# An antibody interface on a GntR-family regulatory protein

A histidine on a helix marked the centre of the site, offering both a ring to pack against and groups able to form hydrogen bonds. Beside it ran loops rich in proline. The target was a GntR-family regulatory protein from *Sinosporangium album*, possibly a single domain of it, and the binder was an antibody Fv. Every structure and binding outcome described here came from computation, not experiment.

Target sequence: MPLPQQIAACLRADIHNGTLLPGQPLPSELRLAQQHGVCRHTVRCAIALLREQGTIYTIRAEGSYVGPRTAPKLRPPLKYEEIADDLRRQIHDGRLPTGRRLPNETTLATRYAVARDTIRAAINLLRDSRHVHTLPRRGTFITH

Starting Fv: VH: EVQLQQSGAELVKPGASVKLSCTASGFDFTLFSLHWVKQRPEQGLEWIGRIFAESGNIKYDPKFQGKATITADTSSNSAYLQLSSLTSEDTAVYYCSRDQGPFEIKYWGQGTLVTVSA VL: DIQMTQSPSSLSASLGGKVTITCKASQDVKNLLAWYQHKPGKGPRLLIHYATSLQPGIPSRFSGSGSGRDYSFSISNLEPEDIATYYCLQSFGLSTFGGGTKLEIK

Folding the sequences together gives this model.
Amino acid sequence: MPLPQQIAACLRADIHNGTLLPGQPLPSELRLAQQHGVCRHTVRCAIALLREQGTIYTIRAEGSYVGPRTAPKLRPPLKYEEIADDLRRQIHDGRLPTGRRLPNETTLATRYAVARDTIRAAINLLRDSRHVHTLPRRGTFITH
Amino acid sequence: EVQLQQSGAELVKPGASVKLSCTASGFDFTLFSLHWVKQRPEQGLEWIGRIFAESGNIKYDPKFQGKATITADTSSNSAYLQLSSLTSEDTAVYYCSRDQGPFEIKYWGQGTLVTVSA
Amino acid sequence: DIQMTQSPSSLSASLGGKVTITCKASQDVKNLLAWYQHKPGKGPRLLIHYATSLQPGIPSRFSGSGSGRDYSFSISNLEPEDIATYYCLQSFGLSTFGGGTKLEIK
């Protein structure tokens, strides 16, 4: 059996025996390569096999997680998630009133001391949960 | 279509053993955990254990250690539950089941009634 | 070994009403908790997985909440078809059912 299939089978075994829980991040590619005595390319191939089967999913810049996507993530909140939660609280308590325009990305990035990409990720969470909506060329607004 | 077909009802004497079967179709048997569950009317549902055939990993609830033996045969797409040293407490309906995602039991066989009677 | 305490063991409610069932685990089960409906002569039916996620095809009047050791399941707008026994199942490591709740509707 080729090495990527062997590594994928090991990871499936860990998932089904409870060593890796739904919503848990996989070990890094480097750690997996060290653990299995293989190069990182071989690990990437194994991860691709698991992704194709739906056993895991990958979020760009965050890594891979044990599926399904409906399982709560079993890791500390990332900065963009913390920012989204803070903005959500401001909407809930009225500091960001319904129908008002959300501060632009540059303003929020300065306020939270993060990159604009981090703010975009936070806003995407709010949009996905229908706390805000974006009107083309007009900006992002607090949803009623 | 996911199907789990269980063997027929058993009438057995105390002290004997019985082996129940569960034959899977409509999915790759080796890539999912199969579970066994005991149902008695007054006791509700009790999880017995699970097997993941690809790795051979088996887990049991401690209450069933020594009572239950779970096996699988990948060539016949079947899992088995053997119950030993039967007593009246083993009279129950036994279900096999399959998860959909890890630890998300969703698909169930029709159940097999085991009656332990002198 | 994780014990699950499910309350109440039985309850009776009116059509259109709301009921709530609770499960308490002896330790944190990391939201690996599901809720099942069980009717005589059939295998259990999965309603909610990972504490809060509704299965496709299950009406939104079923809901789940909670985290850590404490979980709740509610049925609103009760219908005659909801007569059943309900179980929680934790699956952190090994799996353990709660004791069940028999629901009757008057």
């Amino acid at each position: 059996m080729p090495l990527p299939q062997q590594i994928a089978a090991c990871l499936r075994a860990d998932i089904h025996n409870g060593t890796l829980l739904p919503g848990q991040p996989l070990p890094s590619e480097l750690r997996l390569a060290q653990q299995h005595g293989v190069c990182r390319h071989t690990v990437r191939c194994a991860i691709a096999l698991l992704r194709e089967q739906g056993t895991i999913y990958t979020i760009r810049a965050e890594g891979s997680y044990v599926g399904p996507r409906t399982a709560p993530k079993l890791r500390p909140p990332l900065k963009y998630e913390e920012i989204a939660d803070d903005l959500r609280r401001q909407i809930h308590d009225g500091r960001l009133p319904t129908g008002r325009r959300l501060p632009n990305e540059t303003t929020l990035a300065t306020r939270y001391a993060v990159a604009r990409d981090t703010i975009r990720a936070a806003i995407n969470l709010l949009r996905d949960s229908r706390h805000v909506h974006t009107l083309p060329r007009r900006g992002t607004f607090i949803t009623h | 279509e996911v199907q789990l077909q269980q063997s027929g009802a058993e009438l057995v004497k105390p002290g004997a053993s019985v082996k129940l079967s569960c034959t899977a179709s409509g999915f790759d048997f080796t890539l999912f955990s199969l579970h066994w569950v005991k149902q008695r009317p007054e006791q509700g549902l009790e999880w017995i254990g699970r097997i993941f055939a690809e790795s051979g990993n088996i887990k049991y609830d401690p209450k069933f250690q020594g009572k239950a033996t779970i096996t699988a045969d990948t060539s016949s797409n079947s899992a088995y539950l053997q119950l030993s040293s039967l007593t009246s407490e083993d009279t129950a309906v036994y279900y096999c089941s399959r998860d959909q995602g890890p630890f998300e039991i969703k698909y169930w066989g029709q159940g097999t009634l085991v009656t332990v009677s002198a | 070994d994780i014990q699950m305490t499910q309350s109440p063991s039985s309850l009776s409610a009116s059509l259109g009403g709301k009921v709530t069932i609770t499960c308490k685990a002896s330790q944190d089960v990391k939201n690996l908790l599901a809720w099942y409906q069980h009717k005589p002569g059939k295998g259990p039916r999965l309603l909610i997985h990972y504490a809060t996620s509704l299965q496709p095809g299950i009406p939104s009047r079923f809901s789940g909440s909670g985290s850590g050791r404490d979980y709740s399941f509610s049925i609103s707008n009760l219908e005659p078809e909801d007569i059943a026994t309900y179980y929680c199942l934790q699956s952190f490591g090994l799996s353990t059912f709660g004791g069940g709740t028999k629901l009757e509707i008057k």

Residues are numbered sequentially along each chain, rather than by an antibody convention. The prefixes H: and L: mark the heavy and light chains, and unprefixed residues belong to the target. Each variant was built on, and compared with, the best design so far, termed the parent.

In the starting model, the histidine, His16, formed hydrogen bonds with H:Ser33 and, through its backbone, with H:Arg50. H:Phe52 and H:Phe103 packed against it. Nearby, Arg12 touched H:Leu31 and formed a salt bridge with H:Glu54. The light chain covered Leu21, Pro22, Pro68 and Ala71.

## Heavy-chain loops over the helix

Judged against the parent, H:Pro102 to Ser conferred greatly diminished predicted binding. The proline, in CDR-H3, had packed against Ile15, whereas the variant could not be placed reliably on the target. Serine is small, polar and more flexible, so it may have sacrificed both a nonpolar contact and the shape of the loop.

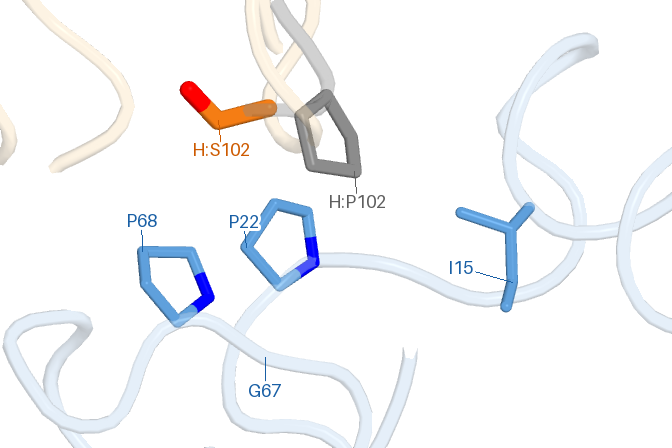
H:Pro102 to Ser, overlaid on the parent's pose near Ile15, Pro22 and Pro68, with the old side chain in gray, the new one in orange and target residues in blue. These views use one predicted model apiece and draw its polar contacts as dashes; a bond that most other predictions lack is treated as absent in the text.

H:Phe52 to Met was predicted to be highly detrimental to binding. This CDR-H2 ring had lain across Arg12, Ala13 and His16, and no dependable model of the complex emerged without it. Methionine is also hydrophobic, which suggested that the flat, rigid shape of phenylalanine mattered.

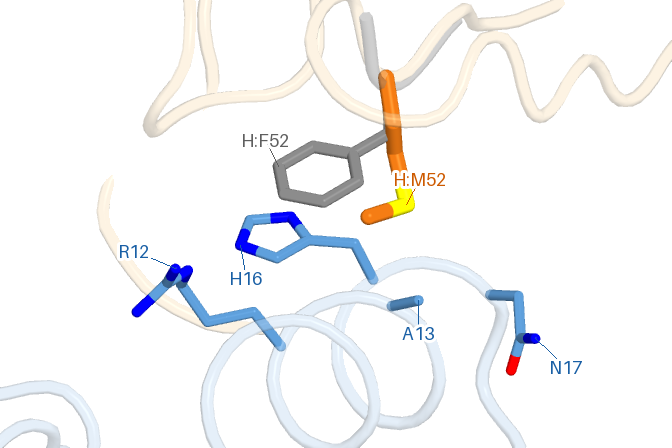
H:Phe52 to Met, overlaid on the parent's pose beside Arg12, Ala13 and His16.

In the variant combining H:Phe52 to Asn, H:Lys59 to Arg, H:Phe103 to Leu and L:Tyr50 to Asn, predicted recognition was far poorer. The mutations removed aromatic rings from His16 and from the Pro22 and Pro68 surface, while the lysine had only grazed Asn17. The binding mode became uncertain, and no single mutation could be blamed.

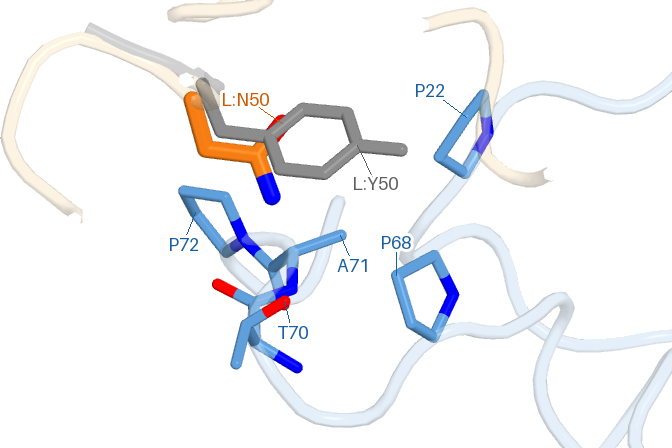
L:Tyr50 to Asn, overlaid on the parent's pose near Pro22, Pro68 and Ala71.

After H:Phe52 to Ile, the binder showed a large loss in computed affinity. Again, no convincing complex formed in the model. A branched aliphatic side chain probably could not reproduce the broad face that the ring had presented to Arg12 and His16.

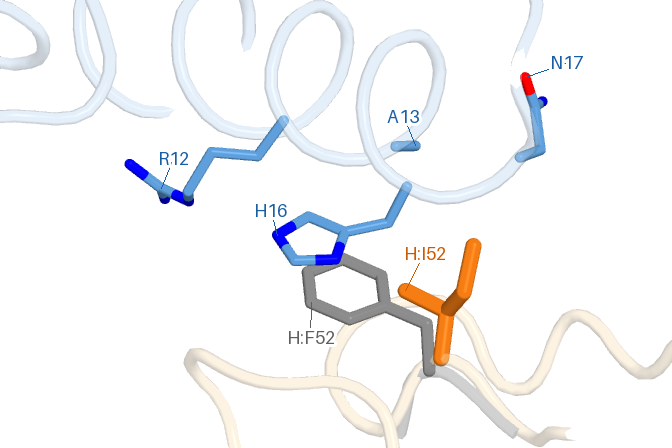
H:Phe52 to Ile, overlaid on the parent's pose beside Arg12, Ala13 and His16.

H:Ser55 to Ala conferred essentially no change in predicted binding, and the parent was kept. Both residues packed against Ala13, so the hydroxyl appeared dispensable at this small nonpolar contact. Elsewhere, H:Phe103 lost its packing on His16 without an evident net cost.

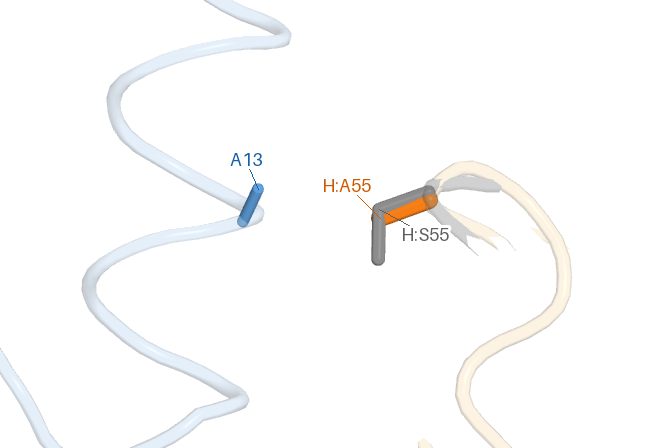
H:Ser55 to Ala next to Ala13.

## Aromatic side chains of both chains

L:Tyr50 to Ile was likely detrimental to binding, according to the model. Isoleucine at this CDR-L2 position retained Pro68 and Ala71 but no longer reached Pro22. H:Phe103 also left Gly18, although H:Leu31 gained packing on Gln53. Aromatic faces pack well against proline rings, and the smaller side chain seemed unable to span the gap between the two loops.

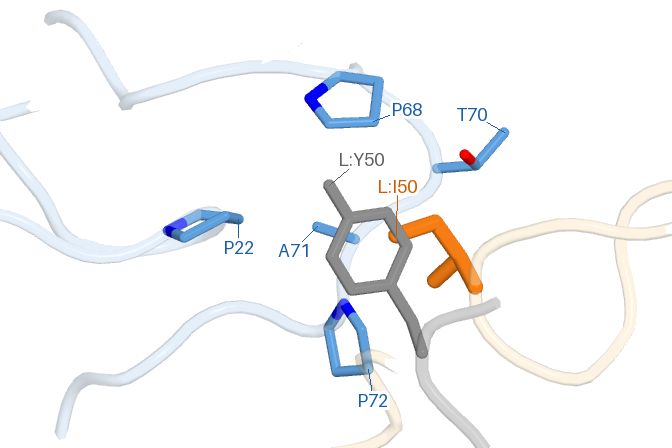
L:Tyr50 to Ile among Pro22, Pro68 and Ala71.

In the H:Phe32 to Gln variant, modelled recognition was poorer. Either residue at this CDR-H1 position only brushed His16, so direct contacts explained little. H:Phe103 lost its packing on His16, but the same loss had been tolerated earlier. The ring may instead have supported the neighbouring binder loops.

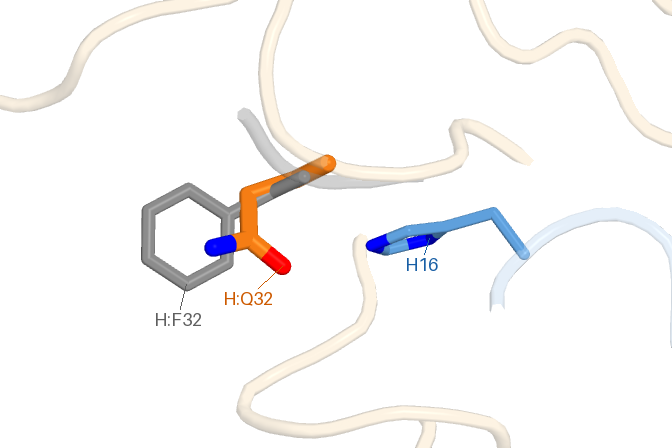
H:Phe32 to Gln near His16.

After L:Phe92 to Ile, the binder remained roughly at parity with the parent in predicted affinity, and the mutation was not retained. Packing between this CDR-L3 residue and Leu21 dwindled to a marginal touch, suggesting that the contact contributed little.

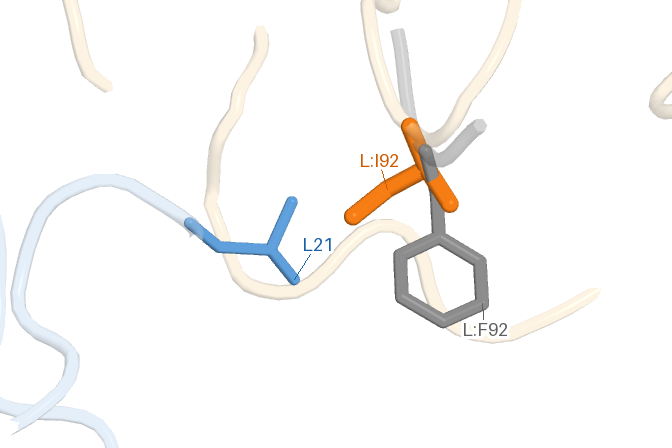
L:Phe92 to Ile beside Leu21.

Judged against the parent, H:Phe52 to Tyr conferred diminished predicted binding. Tyrosine kept the packing on Arg12 and His16 and added a hydrogen bond to His16, but it lost Ala13 and the binder shifted. H:Leu31, H:Phe32 and H:Gly101 gained contacts with Gln53. In exchange, the hydrogen bond from H:Ser33 to His16 disappeared, as did the packing of H:Leu31 on Arg12 and H:Glu54 on Ala9. Accommodating the hydroxyl apparently cost more than the new contacts returned.

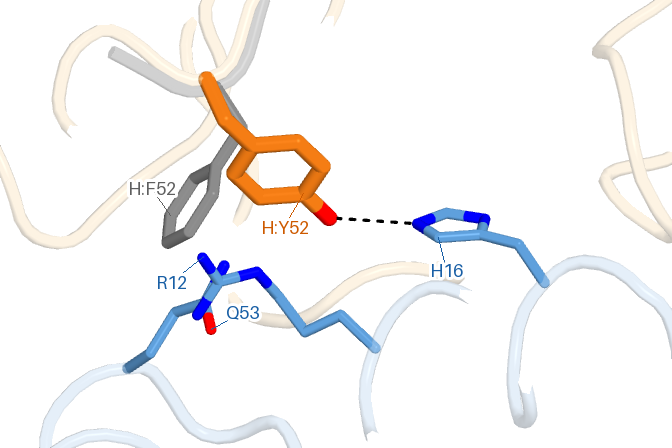
H:Phe52 to Tyr near Arg12, His16 and Gln53, with the parent overlaid on the variant's pose.

## The surroundings of His16 and the Pro68 to Pro72 loop

Together, H:Arg50 to Lys, H:Asp99 to Asn, H:Phe103 to Val and L:Tyr50 to Phe were predicted to be highly detrimental. The first three altered residues around His16, including the arginine bonded to its backbone and an aspartate at the fringe of contact. The last removed a hydroxyl from the ring lying over the prolines. The variant found no well-defined position on the target, and the individual effects could not be separated.

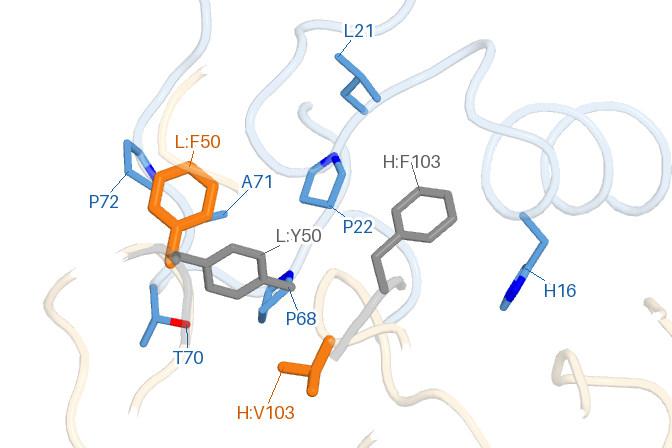
L:Tyr50 to Phe and H:Phe103 to Val, overlaid on the parent's pose near His16, Pro22 and Pro68.

In the H:Arg50 to Phe variant, computed recognition was far poorer, and the complex could not be modelled with confidence. Phenylalanine cannot donate the side-chain hydrogen bond that this CDR-H2 arginine had made to the His16 backbone. Its rigid bulk may also have fitted badly at this polar spot.

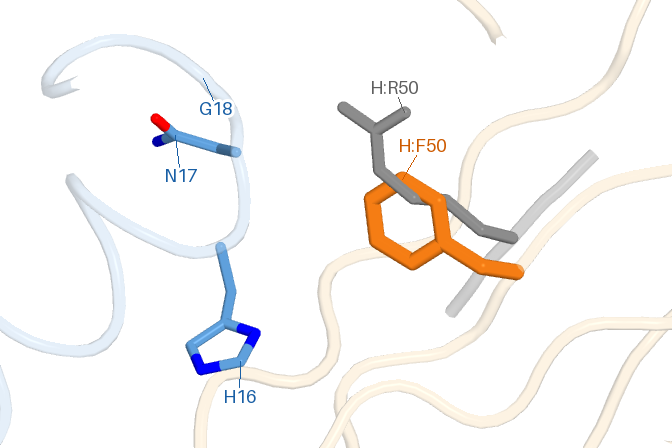
H:Arg50 to Phe near His16, Asn17 and Gly18.

After L:Asn31 to Tyr, the binder showed a gain in predicted affinity, and this variant became the parent. The CDR-L1 asparagine had scarcely reached Pro72, whereas tyrosine packed against it. H:Pro102 also gained contact with Pro22. The larger ring plausibly covered a nonpolar surface that had been underused.

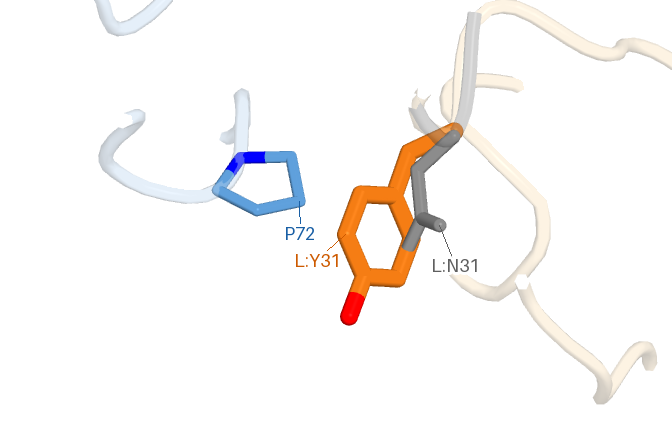
L:Asn31 to Tyr beside Pro72.

Judged against this new parent, the combination of H:Arg50 to Gln, H:Phe52 to Val, H:Asp99 to Ile and H:Pro102 to Asn conferred greatly diminished predicted binding. The arginine and aspartate touched the target only lightly in this parent, but the phenylalanine covered Arg12 to His16 and the proline bridged Ile15 and Pro22. No reliable placement was obtained. The loss agreed with earlier results at H:52 and H:102 without isolating either.

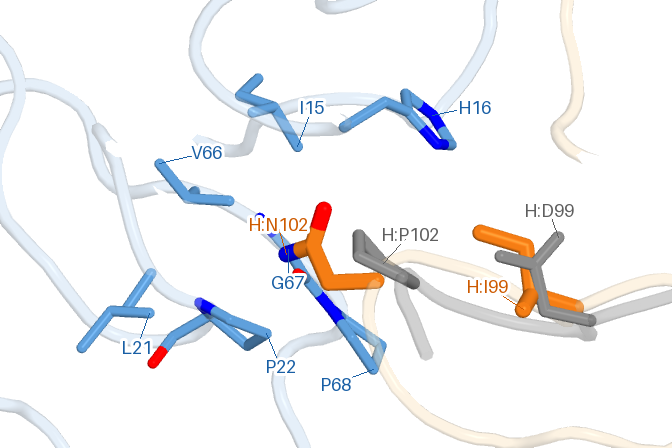
H:Pro102 to Asn and H:Asp99 to Ile, overlaid on the parent's pose near Ile15, His16 and Pro22.

L:Ser53 to Asp was expected to be detrimental to binding, although it turned a glancing CDR-L2 contact with Thr70 into closer packing. The contacts alone did not account for the decline. One possibility was the cost of partly shielding a carboxylate from water without a compensating partner.

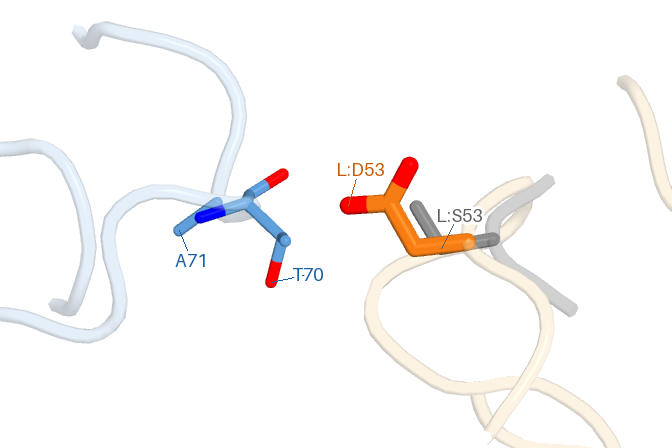
L:Ser53 to Asp beside Thr70 and Ala71.

## The tip of CDR-H3

In the H:Pro102 to Val variant, predicted recognition was far poorer. Yet valine still packed against Ile15 and Pro22, and both the H:Leu31 backbone and H:Arg50 gained hydrogen bonds to His16. The contacts therefore offered no explanation, though proline may have held this particular loop sequence in a favourable shape.

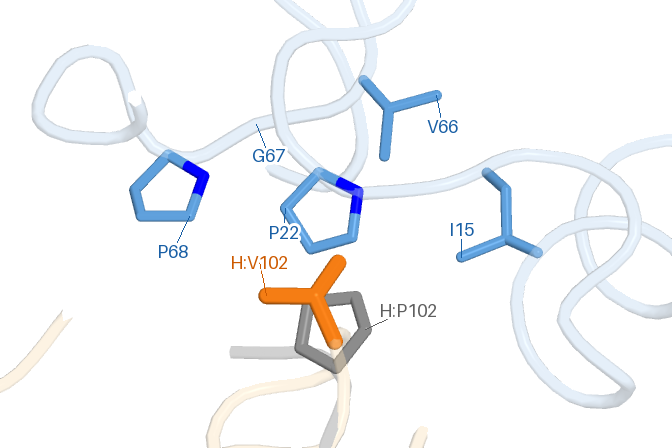
H:Pro102 to Val near Ile15, Pro22 and Val66.

After H:Gly101 to Glu, computed affinity stayed about level with that of the parent, which was kept. Glutamate packed on Pro68, which glycine had hardly touched, and the Pro22 contact passed from H:Pro102 to H:Phe103. The loop seemed able to accept a long side chain here by redistributing its contacts.

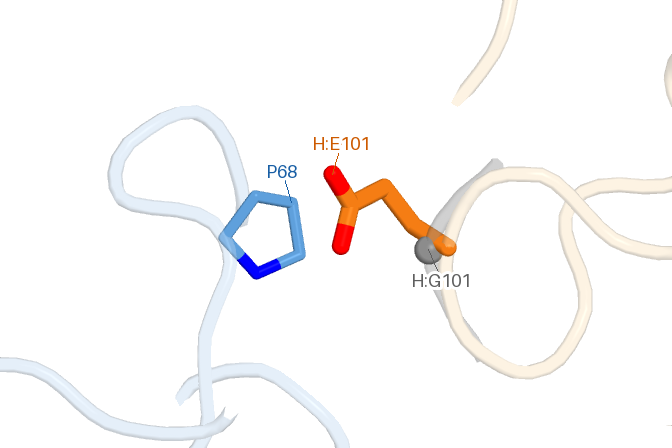
H:Gly101 to Glu next to Pro68.

Judged against the parent, the combination of H:Gly101 to Glu, H:Pro102 to Val, H:Phe103 to Arg and L:Tyr50 to Phe conferred improved predicted binding, and all four were retained. Glutamate now packed on Gly54. Valine kept Ile15 but exchanged Pro22 for Thr55 and Val66, while arginine lay against Pro22 instead of His16 and Gly18. L:Phe50 preserved the tyrosine's contacts with Pro22, Pro68, Ala71 and Pro72 and added Thr70.

Since the glutamate alone had been neutral and the valine alone strongly unfavourable, the gain probably depended on context. The remodelled loop may have seated valine in a nonpolar patch that it could not otherwise use, but no individual mutation could be credited.

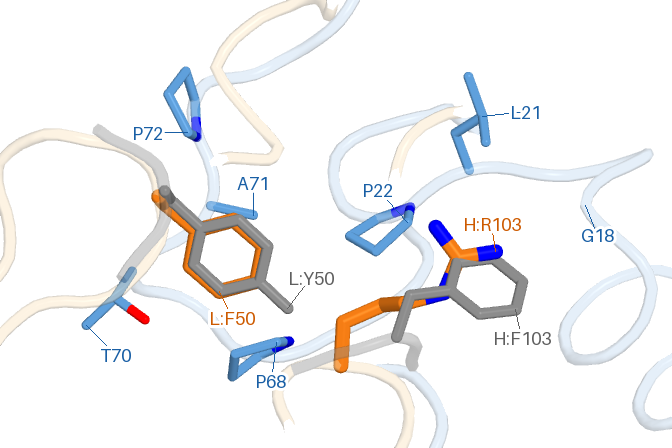
L:Tyr50 to Phe and H:Phe103 to Arg near Pro22, Pro68, Thr70 and Pro72.

## The interface as a whole

This last variant, which also carried L:Asn31 to Tyr, was the best design overall. Its predicted binding was far better than that of the starting Fv, although the modelled interface was only moderately confident.

Final Fv: VH: EVQLQQSGAELVKPGASVKLSCTASGFDFTLFSLHWVKQRPEQGLEWIGRIFAESGNIKYDPKFQGKATITADTSSNSAYLQLSSLTSEDTAVYYCSRDQEVREIKYWGQGTLVTVSA VL: DIQMTQSPSSLSASLGGKVTITCKASQDVKYLLAWYQHKPGKGPRLLIHFATSLQPGIPSRFSGSGSGRDYSFSISNLEPEDIATYYCLQSFGLSTFGGGTKLEIK

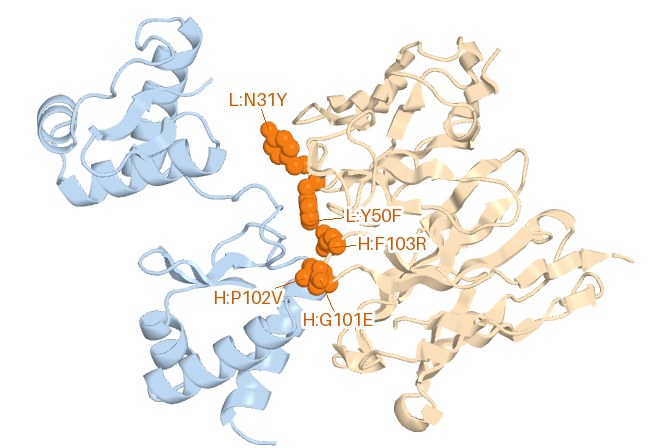
The final complex, with the target in pale blue, the binder in pale orange and side chains that differ from the start as orange spheres.

On the helix, the predictions favoured phenylalanine at H:52, against Arg12 and His16, and arginine at H:50, by the His16 backbone. The final model also retained the H:Ser33 hydrogen bond and the H:Glu54 salt bridge, though neither residue was mutated. On the proline-rich loops, they favoured aromatic rings: tyrosine at L:31 for Pro72, and tyrosine or phenylalanine at L:50 between Pro22 and Pro68. Ile15 was best served by a nonpolar residue at H:102, either proline in the original loop or valine alongside the accompanying mutations. H:55 and L:92 tolerated modest nonpolar substitutions.

The predictions argued against aliphatic residues or an added hydroxyl at H:52, phenylalanine at H:50, glutamine at H:32, isoleucine at L:50, aspartate at L:53 and replacing H:Pro102 in isolation. Overall, they favoured preserving the arrangement around His16 while extending nonpolar coverage of the adjacent surface.